# Mutating a minibinder against a DUF72 protein

The binder covered a broad surface of a DUF72 domain-containing protein from Stenotrophomonas indicatrix: two exposed β-strand edges and the helices and loops beside them. The starting design, 66 residues long, paired a strand with each edge and laid its own helix against a target helix.

Target sequence: SRMGRRPPGAAPPAPRPGAPPPPPPPPPPVRVACEPRHPSWFDDKADALLDDHGIARVAADPARVAGADQPGGARHWSYWRWHGQPRMYYSAYQQPQLCSLVAAAVEAAQAGEAWIILDNTAHGHAVPNALQLQSMLEHANA

Starting binder: VSVRRVRVVDANPLRRGRVRDSRLRAFIEEILREFPSDGVTFAIPRIRRDPATGRLDIEDAVQRVQ

The predicted pose of the binder on its target:
Amino acid sequence: SRMGRRPPGAAPPAPRPGAPPPPPPPPPPVRVACEPRHPSWFDDKADALLDDHGIARVAADPARVAGADQPGGARHWSYWRWHGQPRMYYSAYQQPQLCSLVAAAVEAAQAGEAWIILDNTAHGHAVPNALQLQSMLEHANA
Amino acid sequence: VSVRRVRVVDANPLRRGRVRDSRLRAFIEEILREFPSDGVTFAIPRIRRDPATGRLDIEDAVQRVQ
């Protein structure tokens, strides 16, 4: 795809005439995940840019943009961050939601590491939700 | 087998704030120059060894870009 190029040299604004070119970006030393919330990050060009850098696009819940609940960017690893719903940061997740997440993460894990971060910490629900997910993963292995 | 590649972390112990590694920060800033940065968060998950106990632990540094 035309969107699969290394970070495009088309960074706006263009370098001023006569200025030295900017140095190339260093490769990422560790795994980096990116959680954008603006629609401009959810097209083939943005996806290819993230993939070229090995950056996973965060699969977010709730999704603020169509497709934001699906992993993207890097193909070799994945990262979910679930913030709580209906009350972001506060609500506990229920069994059906957690079951769906486990299924998606196990599927994604065939290609490489999958990370699930529970960020619904405001009322303490992230810990029990994480334990429930861990138990589900142990049962899926059996 | 793939189940062993799934890592679950509650965010309570996660560090929040600026990414400390200057090379990684420069890389993130270069990415942001190509797209609108409003409402973007970067996260760096890793497994680290707790120096006090010697046990493996999980760190996920998070940087929100405004």
């Amino acid at each position: 795809s035309r969107m699969g190029r290394r970070p495009p040299g088309a960074a706006p604004p263009a370098p001023r005439p006569g200025a030295p070119p900017p140095p190339p970006p260093p490769p990422p030393p560790v795994r980096v995940a990116c959680e954008p919330r603006h629609p401009s990050w959810f097209d083939d060009k943005a996806d290819a840019l993230l993939d070229d850098h090995g950056i996973a696009r965060v699969a977010a819940d709730p999704a603020r943009v169509a497709g934001a609940d699906q992993p993207g960017g890097a193909r070799h690893w994945s990262y979910w961050r679930w913030h709580g719903q209906p009350r972001m940061y506060y609500s506990a997740y229920q069994q059906p939601q957690l079951c769906s997440l486990v299924a998606a993460a196990v599927e994604a894990a065939q290609a490489g590491e999958a990370w699930i971060i529970l960020d619904n910490t405001a009322h303490g629900h992230a810990v029990p939700n994480a334990l429930q997910l861990q138990s589900m993963l142990e049962h899926a292995n059996a | 087998v793939s189940v062993r590649r799934v890592r679950v972390v509650d965010a309570n112990p996660l560090r929040r704030g600026r990414v400390r590694d200057s090379r990684l920060r420069a890389f993130i800033e270069e990415i942001l120059r190509e797209f609108p940065s409003d409402g973007v968060t970067f996260a760096i998950p890793r497994i680290r060894r707790d120096p006090a106990t010697g046990r493996l632990d999980i760190e996920d540094a998070v940087q929100r870009v405004q």

All structures and binding outcomes here are predictions, with no affinity measurements behind them. Each candidate was compared with its parent, the best design up to that point.

## 1. V9F/F27I

In the binder's first strand, V9 paired with the backbone of target I116 and L118 and packed on I117. F27, in the binder's helix, touched target P26, H53 and I55.

The candidate ranked better and became the parent. F9 kept the pairing and also reached target W115, while I27 retained only H53. The aromatic ring may have covered the hydrophobic strand more fully, but neither mutation was tested alone.

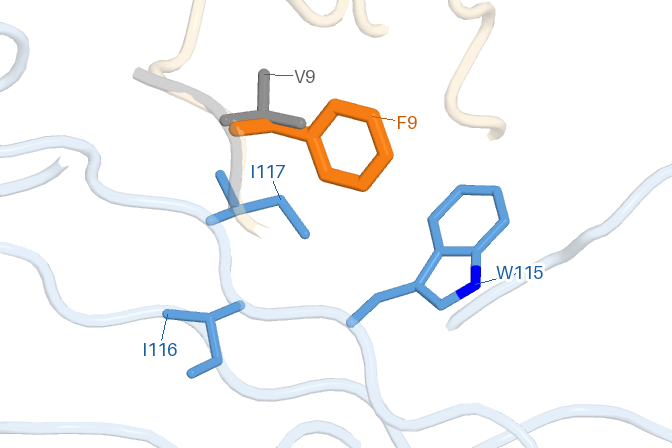
V9F near target W115, I116 and I117, with the old side chain gray, the new one orange and target residues blue. Throughout, dashed lines are the polar contacts of just the one model drawn; the text follows the consensus of the predictions, so the two can differ.

## 2. F42Y/A43I

In the binder's second strand, F42 packed on target C34, and A43 paired with the backbone of target A33.

Predicted binding was sharply reduced, and the model could not place the binder reliably. Either the added hydroxyl or the branched isoleucine might have disturbed the strand; this candidate could not distinguish them.

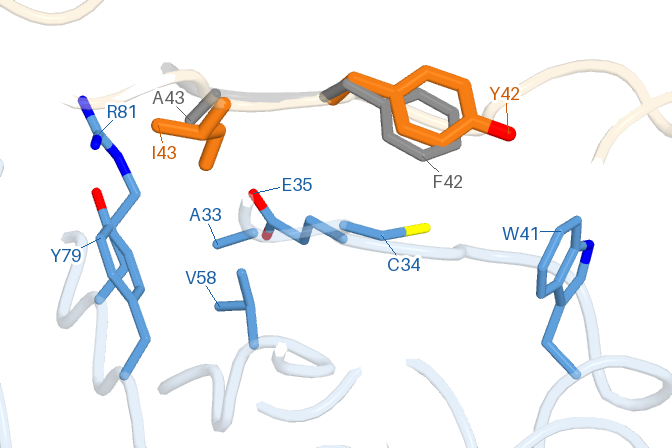
F42Y/A43I with target A33, C34, Y79 and R81.

## 3. R7Y

Binder R7 paired with the backbone of target A114 and I116 and lay against W115.

This candidate scored below the parent. Y7 preserved those contacts and added packing on target E113, but binder S2 lost target V106, A109 and Q110. Giving up a positive charge near E113, or loosening the binder's N-terminus, may have outweighed the gain.

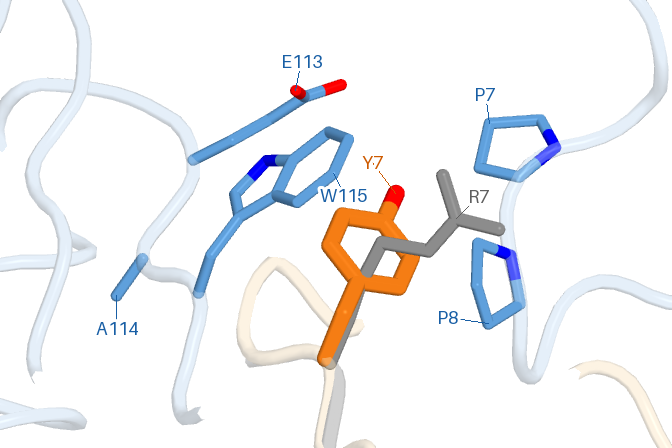
R7Y beside target E113, A114 and W115.

## 4. R7Y/P45L

The same mutation of R7, beside target W115, was combined with one in the second strand, where P45 packed on target R31, Y79 and W115.

Predicted binding improved, and both mutations were carried forward. Y7 behaved as before. L45 lost W115 but kept R31 and Y79 and formed a backbone hydrogen bond with R31. Since R7Y alone had ranked worse, the gain pointed to P45L. Proline has no amide hydrogen to donate, so replacing it probably extended the strand pairing.

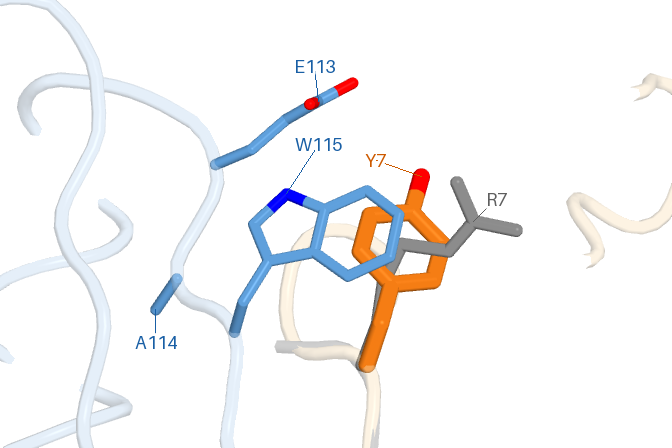
R7Y, from R7Y/P45L, with target E113, A114 and W115.

## 5. V6I

Binder V6, in the first strand, packed on target A105 and L137.

The candidate ranked about level with the parent and was not kept. I6 additionally touched target V106, A109 and A114. This hydrophobic patch apparently had room for another carbon without rewarding it.

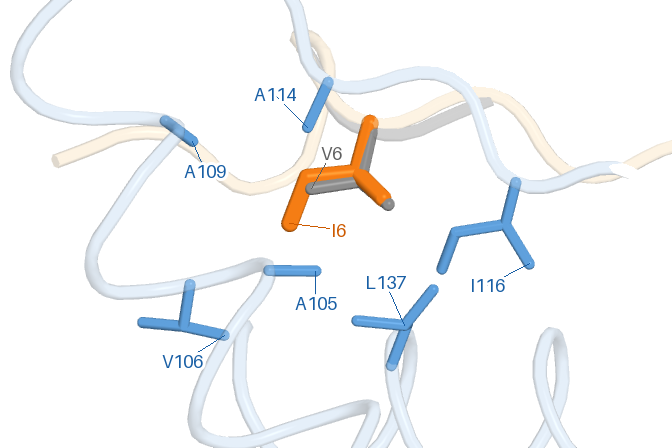
V6I among target A105, V106, A109, A114 and L137.

## 6. V8F

Binder V8 sat among target I116, A130, L133 and Q134, and its backbone hydrogen-bonded to Q134.

By the model, the candidate was less likely to bind. F8 touched only target V127, and binder A11 and N12 lost target D119 and T121. The ring was probably too large for the recess between the target's strand and helix.

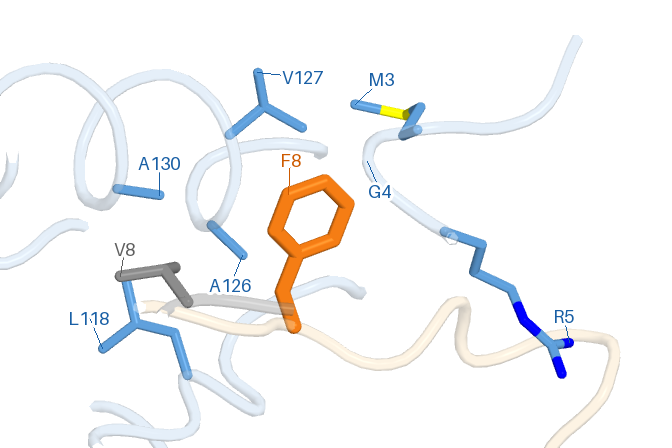
V8F near target L118, V127 and A130, with the old binder laid onto the new pose.

## 7. R4T/G39E

Binder R4, in the N-terminal loop, grazed target N141. G39, in the second strand, made a backbone hydrogen bond to target R37.

The pair ranked far worse. The binder shifted, with T4 packing on target A114, I116 and L137, while binder V6 lost A105 and L137 and Y7 lost E113. E39 paired with and packed on target R37. The first strand may have slipped along its partner, though neither mutation could be singled out.

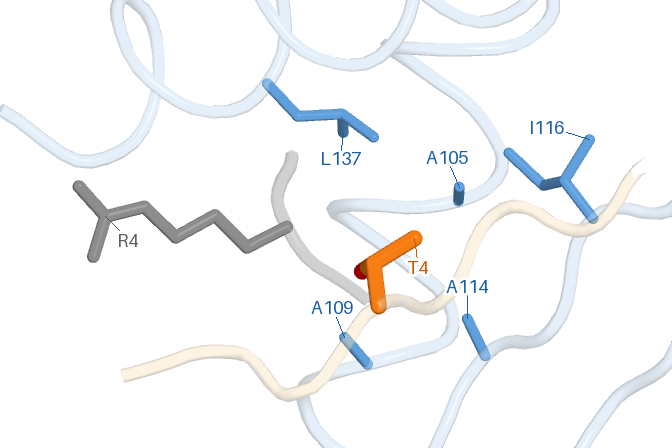
R4T near target A114, I116 and L137, with the old binder laid onto the new pose.

## 8. P36R

Binder P36, in the loop after the helix, packed on target H38 and made a backbone hydrogen bond to target W41.

The candidate scored far below the parent and yielded no dependable complex. Proline's rigidity may have shaped the connection between helix and second strand, something a flexible arginine would do poorly.

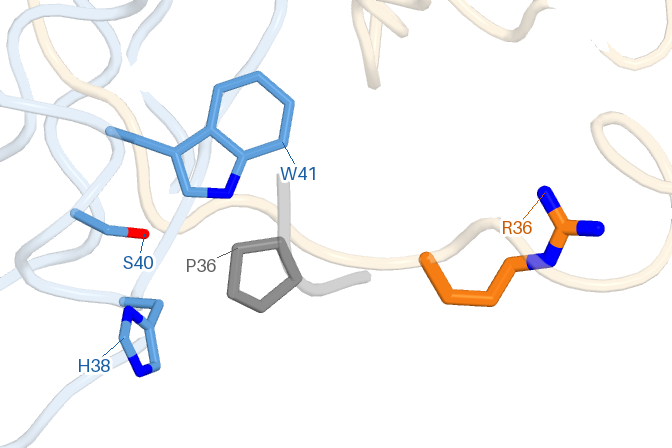
P36R laid onto the earlier design's pose, beside target H38, S40 and W41.

## 9. V3M/E30R

Binder V3 had no consistent target contact in the parent, and E30, in the helix, only brushed target H53.

Predicted binding was essentially unchanged, so the parent stayed. Neither new side chain settled on the target, which probably explained the tolerance. Binder V8 lost its hydrogen bond to target Q134 at no evident cost.

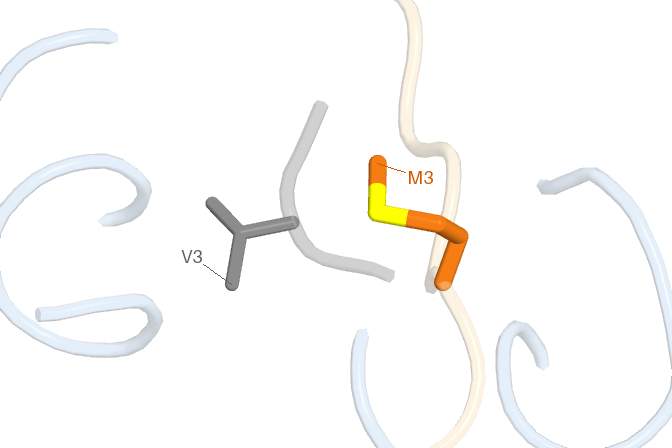
V3M with the old binder laid onto the new pose and no target residue close enough to draw.

## 10. E30L

Binder E30, at the fringe of target H53, was next changed to leucine.

The model judged this candidate much less likely to bind and found no convincing placement. The parent's contacts did not explain this. Since arginine had been tolerated, this position may have needed a polar side chain rather than a particular charge.

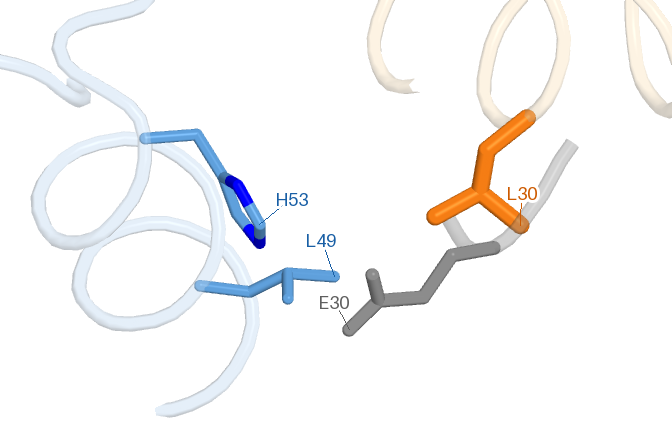
E30L near target L49 and H53.

## 11. A43D

Binder A43 contacted the target through backbone pairing with A33.

The candidate scored above the parent and replaced it. D43 kept the pairing, packed on and hydrogen-bonded to target Y79, and formed a salt bridge with target R81. Binder L45 also regained target W115. A short carboxylate seemed well matched to the neighboring hydroxyl and positive charge.

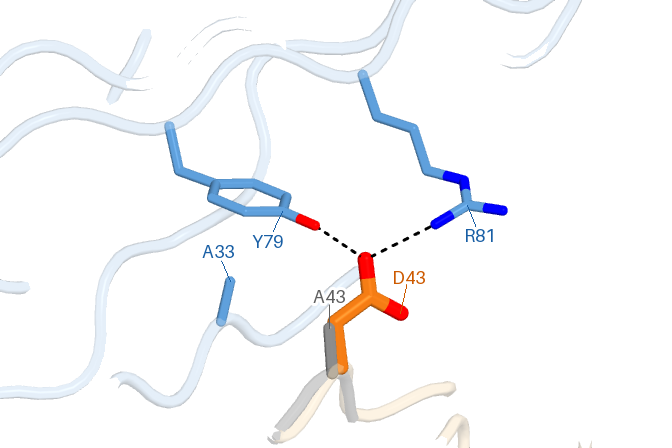
A43D with target A33, Y79 and R81.

## 12. F9N/R46A

Binder F9 packed on target W115 and I117 and paired with I116 and L118. R46, in the second strand, lay against target P28 and V30.

Predicted binding fell steeply. N9 hydrogen-bonded to target D119 but lost the hydrophobic packing and the pairing with I116, while A46 only skimmed target P29. Both mutations removed packing, so either or both could have been responsible.

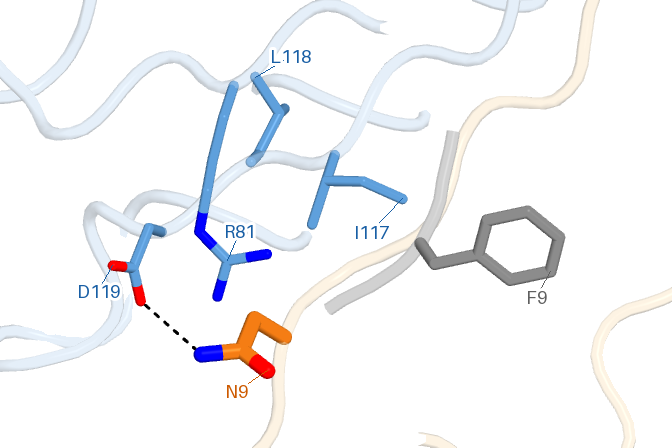
F9N near target I117, L118 and D119, with the old binder laid onto the new pose.

## 13. I47P

Binder I47, further along the second strand, made a backbone hydrogen bond with target P29 and packed on R31 and W115.

The ranking hardly moved, and the mutation was not kept. P47 lost the hydrogen bond and R31 but packed on target P28, P29 and W115. Here, where the target's strand gave way to a proline-rich loop, ring packing may have made up the loss.

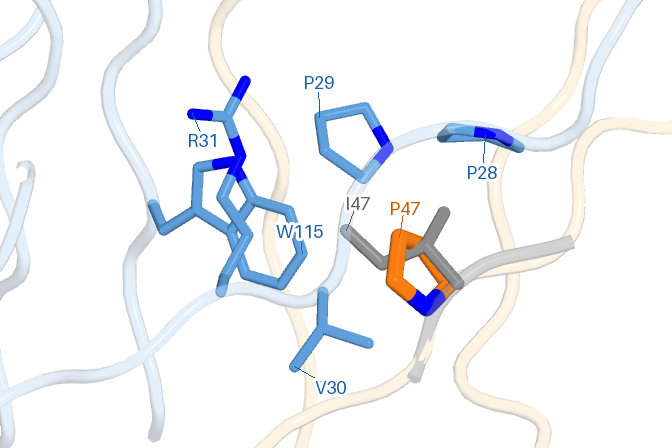
I47P among target P28, P29, R31 and W115.

## 14. F42Y

Binder F42, which packed on target C34, was now mutated alone.

The candidate ranked far worse, with no trustworthy pose. A single hydroxyl was enough, perhaps because it crowded the site or was buried without a hydrogen-bond partner. F42Y could therefore have accounted for candidate 2, leaving the effect of A43I unknown.

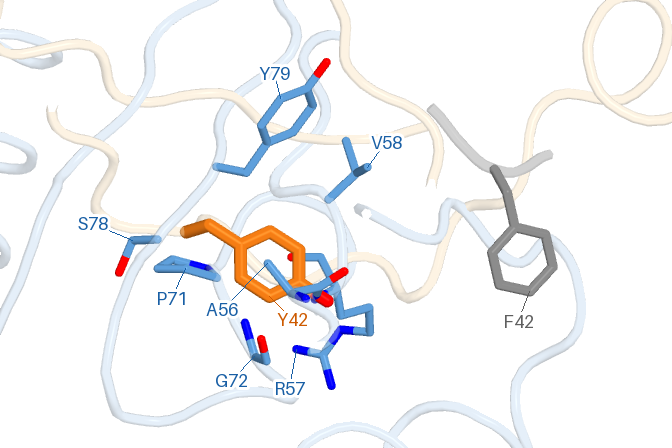
F42Y laid onto the earlier design's pose, near target A56, R57, V58 and Y79.

## 15. E34R/D60I

Binder E34, in the helix, packed on target L49. D60, in the third strand, had no stable target contact in this parent.

The pair scored well below the parent, by a large margin. R34 still touched target L49, while binder F35 lost target K45 and R46 lost target V30. I60 packed on target I116, A130, L133, Q134 and L137, largely the patch used by binder V8. The new hydrophobic residue may have encouraged a competing arrangement, but the charge reversal near K45 could also have hurt.

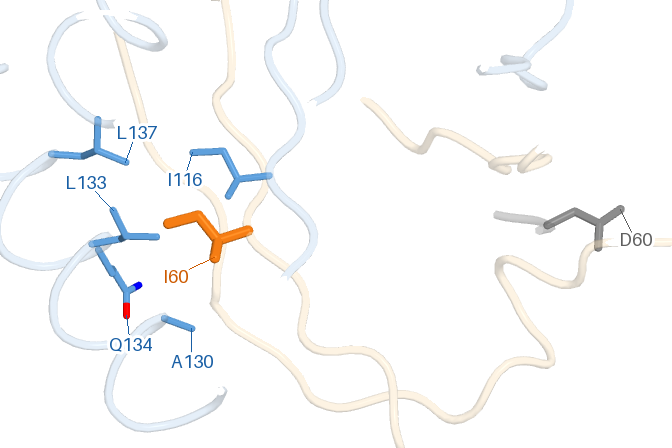
D60I near target I116, A130, L133, Q134 and L137, with the old binder laid onto the new pose.

## 16. F35M

Binder F35, just past the helix, packed on target W41, K45, A46 and L49.

By the model, the candidate was about as likely to bind as the parent, which was retained. M35 kept all of these contacts except K45, suggesting that a long hydrophobic side chain could stand in for the ring.

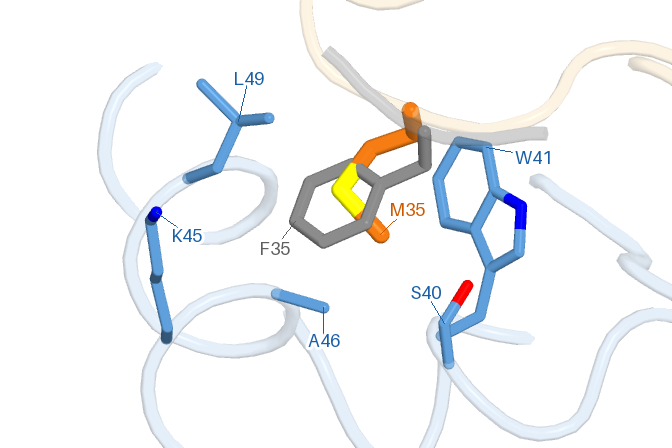
F35M with target W41, K45, A46 and L49.

## 17. F35A

The same F35, resting on target W41, K45, A46 and L49, was shortened to alanine.

Predicted binding was greatly reduced. A35 reached only target W41, and binder P36, R46 and L56 lost target H38, V30 and W115, respectively. Together with the methionine result, this suggested that the site needed hydrophobic bulk.

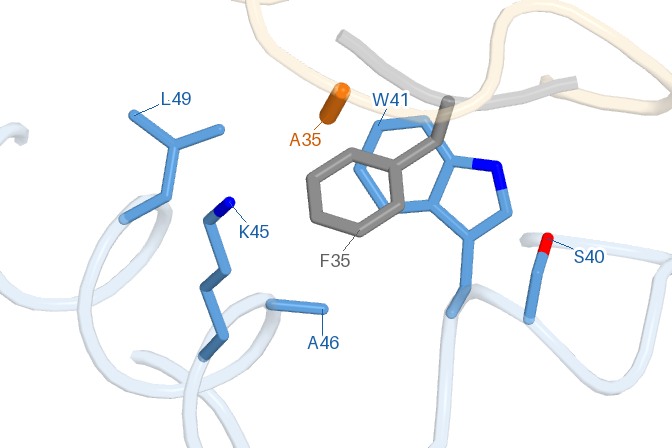
F35A with target W41, K45, A46 and L49.

## The resulting design

The best design was candidate 11, carrying R7Y/V9F/F27I/A43D/P45L. It ranked far better than the start, and its interface was predicted with confidence.

Final binder: VSVRRVYVFDANPLRRGRVRDSRLRAIIEEILREFPSDGVTFDILRIRRDPATGRLDIEDAVQRVQ

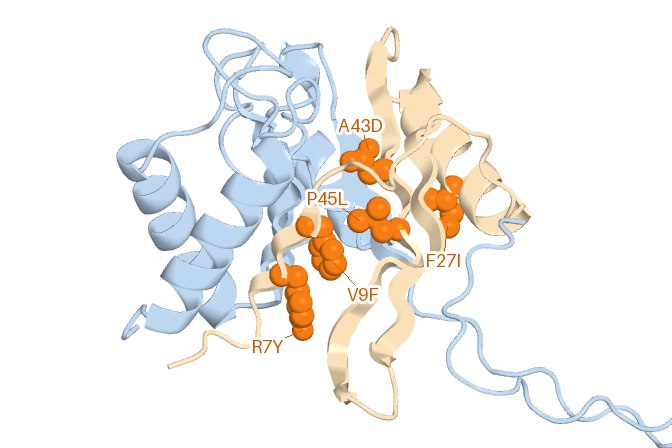
The whole final complex, with the target pale blue, the binder pale orange and side chains differing from the start as orange spheres.

## What this target wants from a binder

The predictions favored backbone pairing along both target edges, A114 to L118 and R31 to E35. On the binder's first strand, they favored valine over phenylalanine at 8 and accepted valine or isoleucine at 6. Phenylalanine at 9, over target W115 and I117, also appeared favorable, although it was never tested separately. Y7 was carried along without any demonstrated benefit.

On the second strand, the model preferred phenylalanine at 42, aspartate at 43 facing target Y79 and R81, and leucine at 45, whose backbone could pair with target R31. Around target W41, it favored a large hydrophobic residue at binder position 35 and proline at 36.

The predictions argued against tyrosine at binder position 42, phenylalanine at 8, alanine at 35, arginine at 36 and leucine at 30, as well as the pairs R4T/G39E, F9N/R46A and E34R/D60I. Extra contacts alone did not improve predicted binding; the clearest gains came with a new backbone hydrogen bond or a well-matched charge.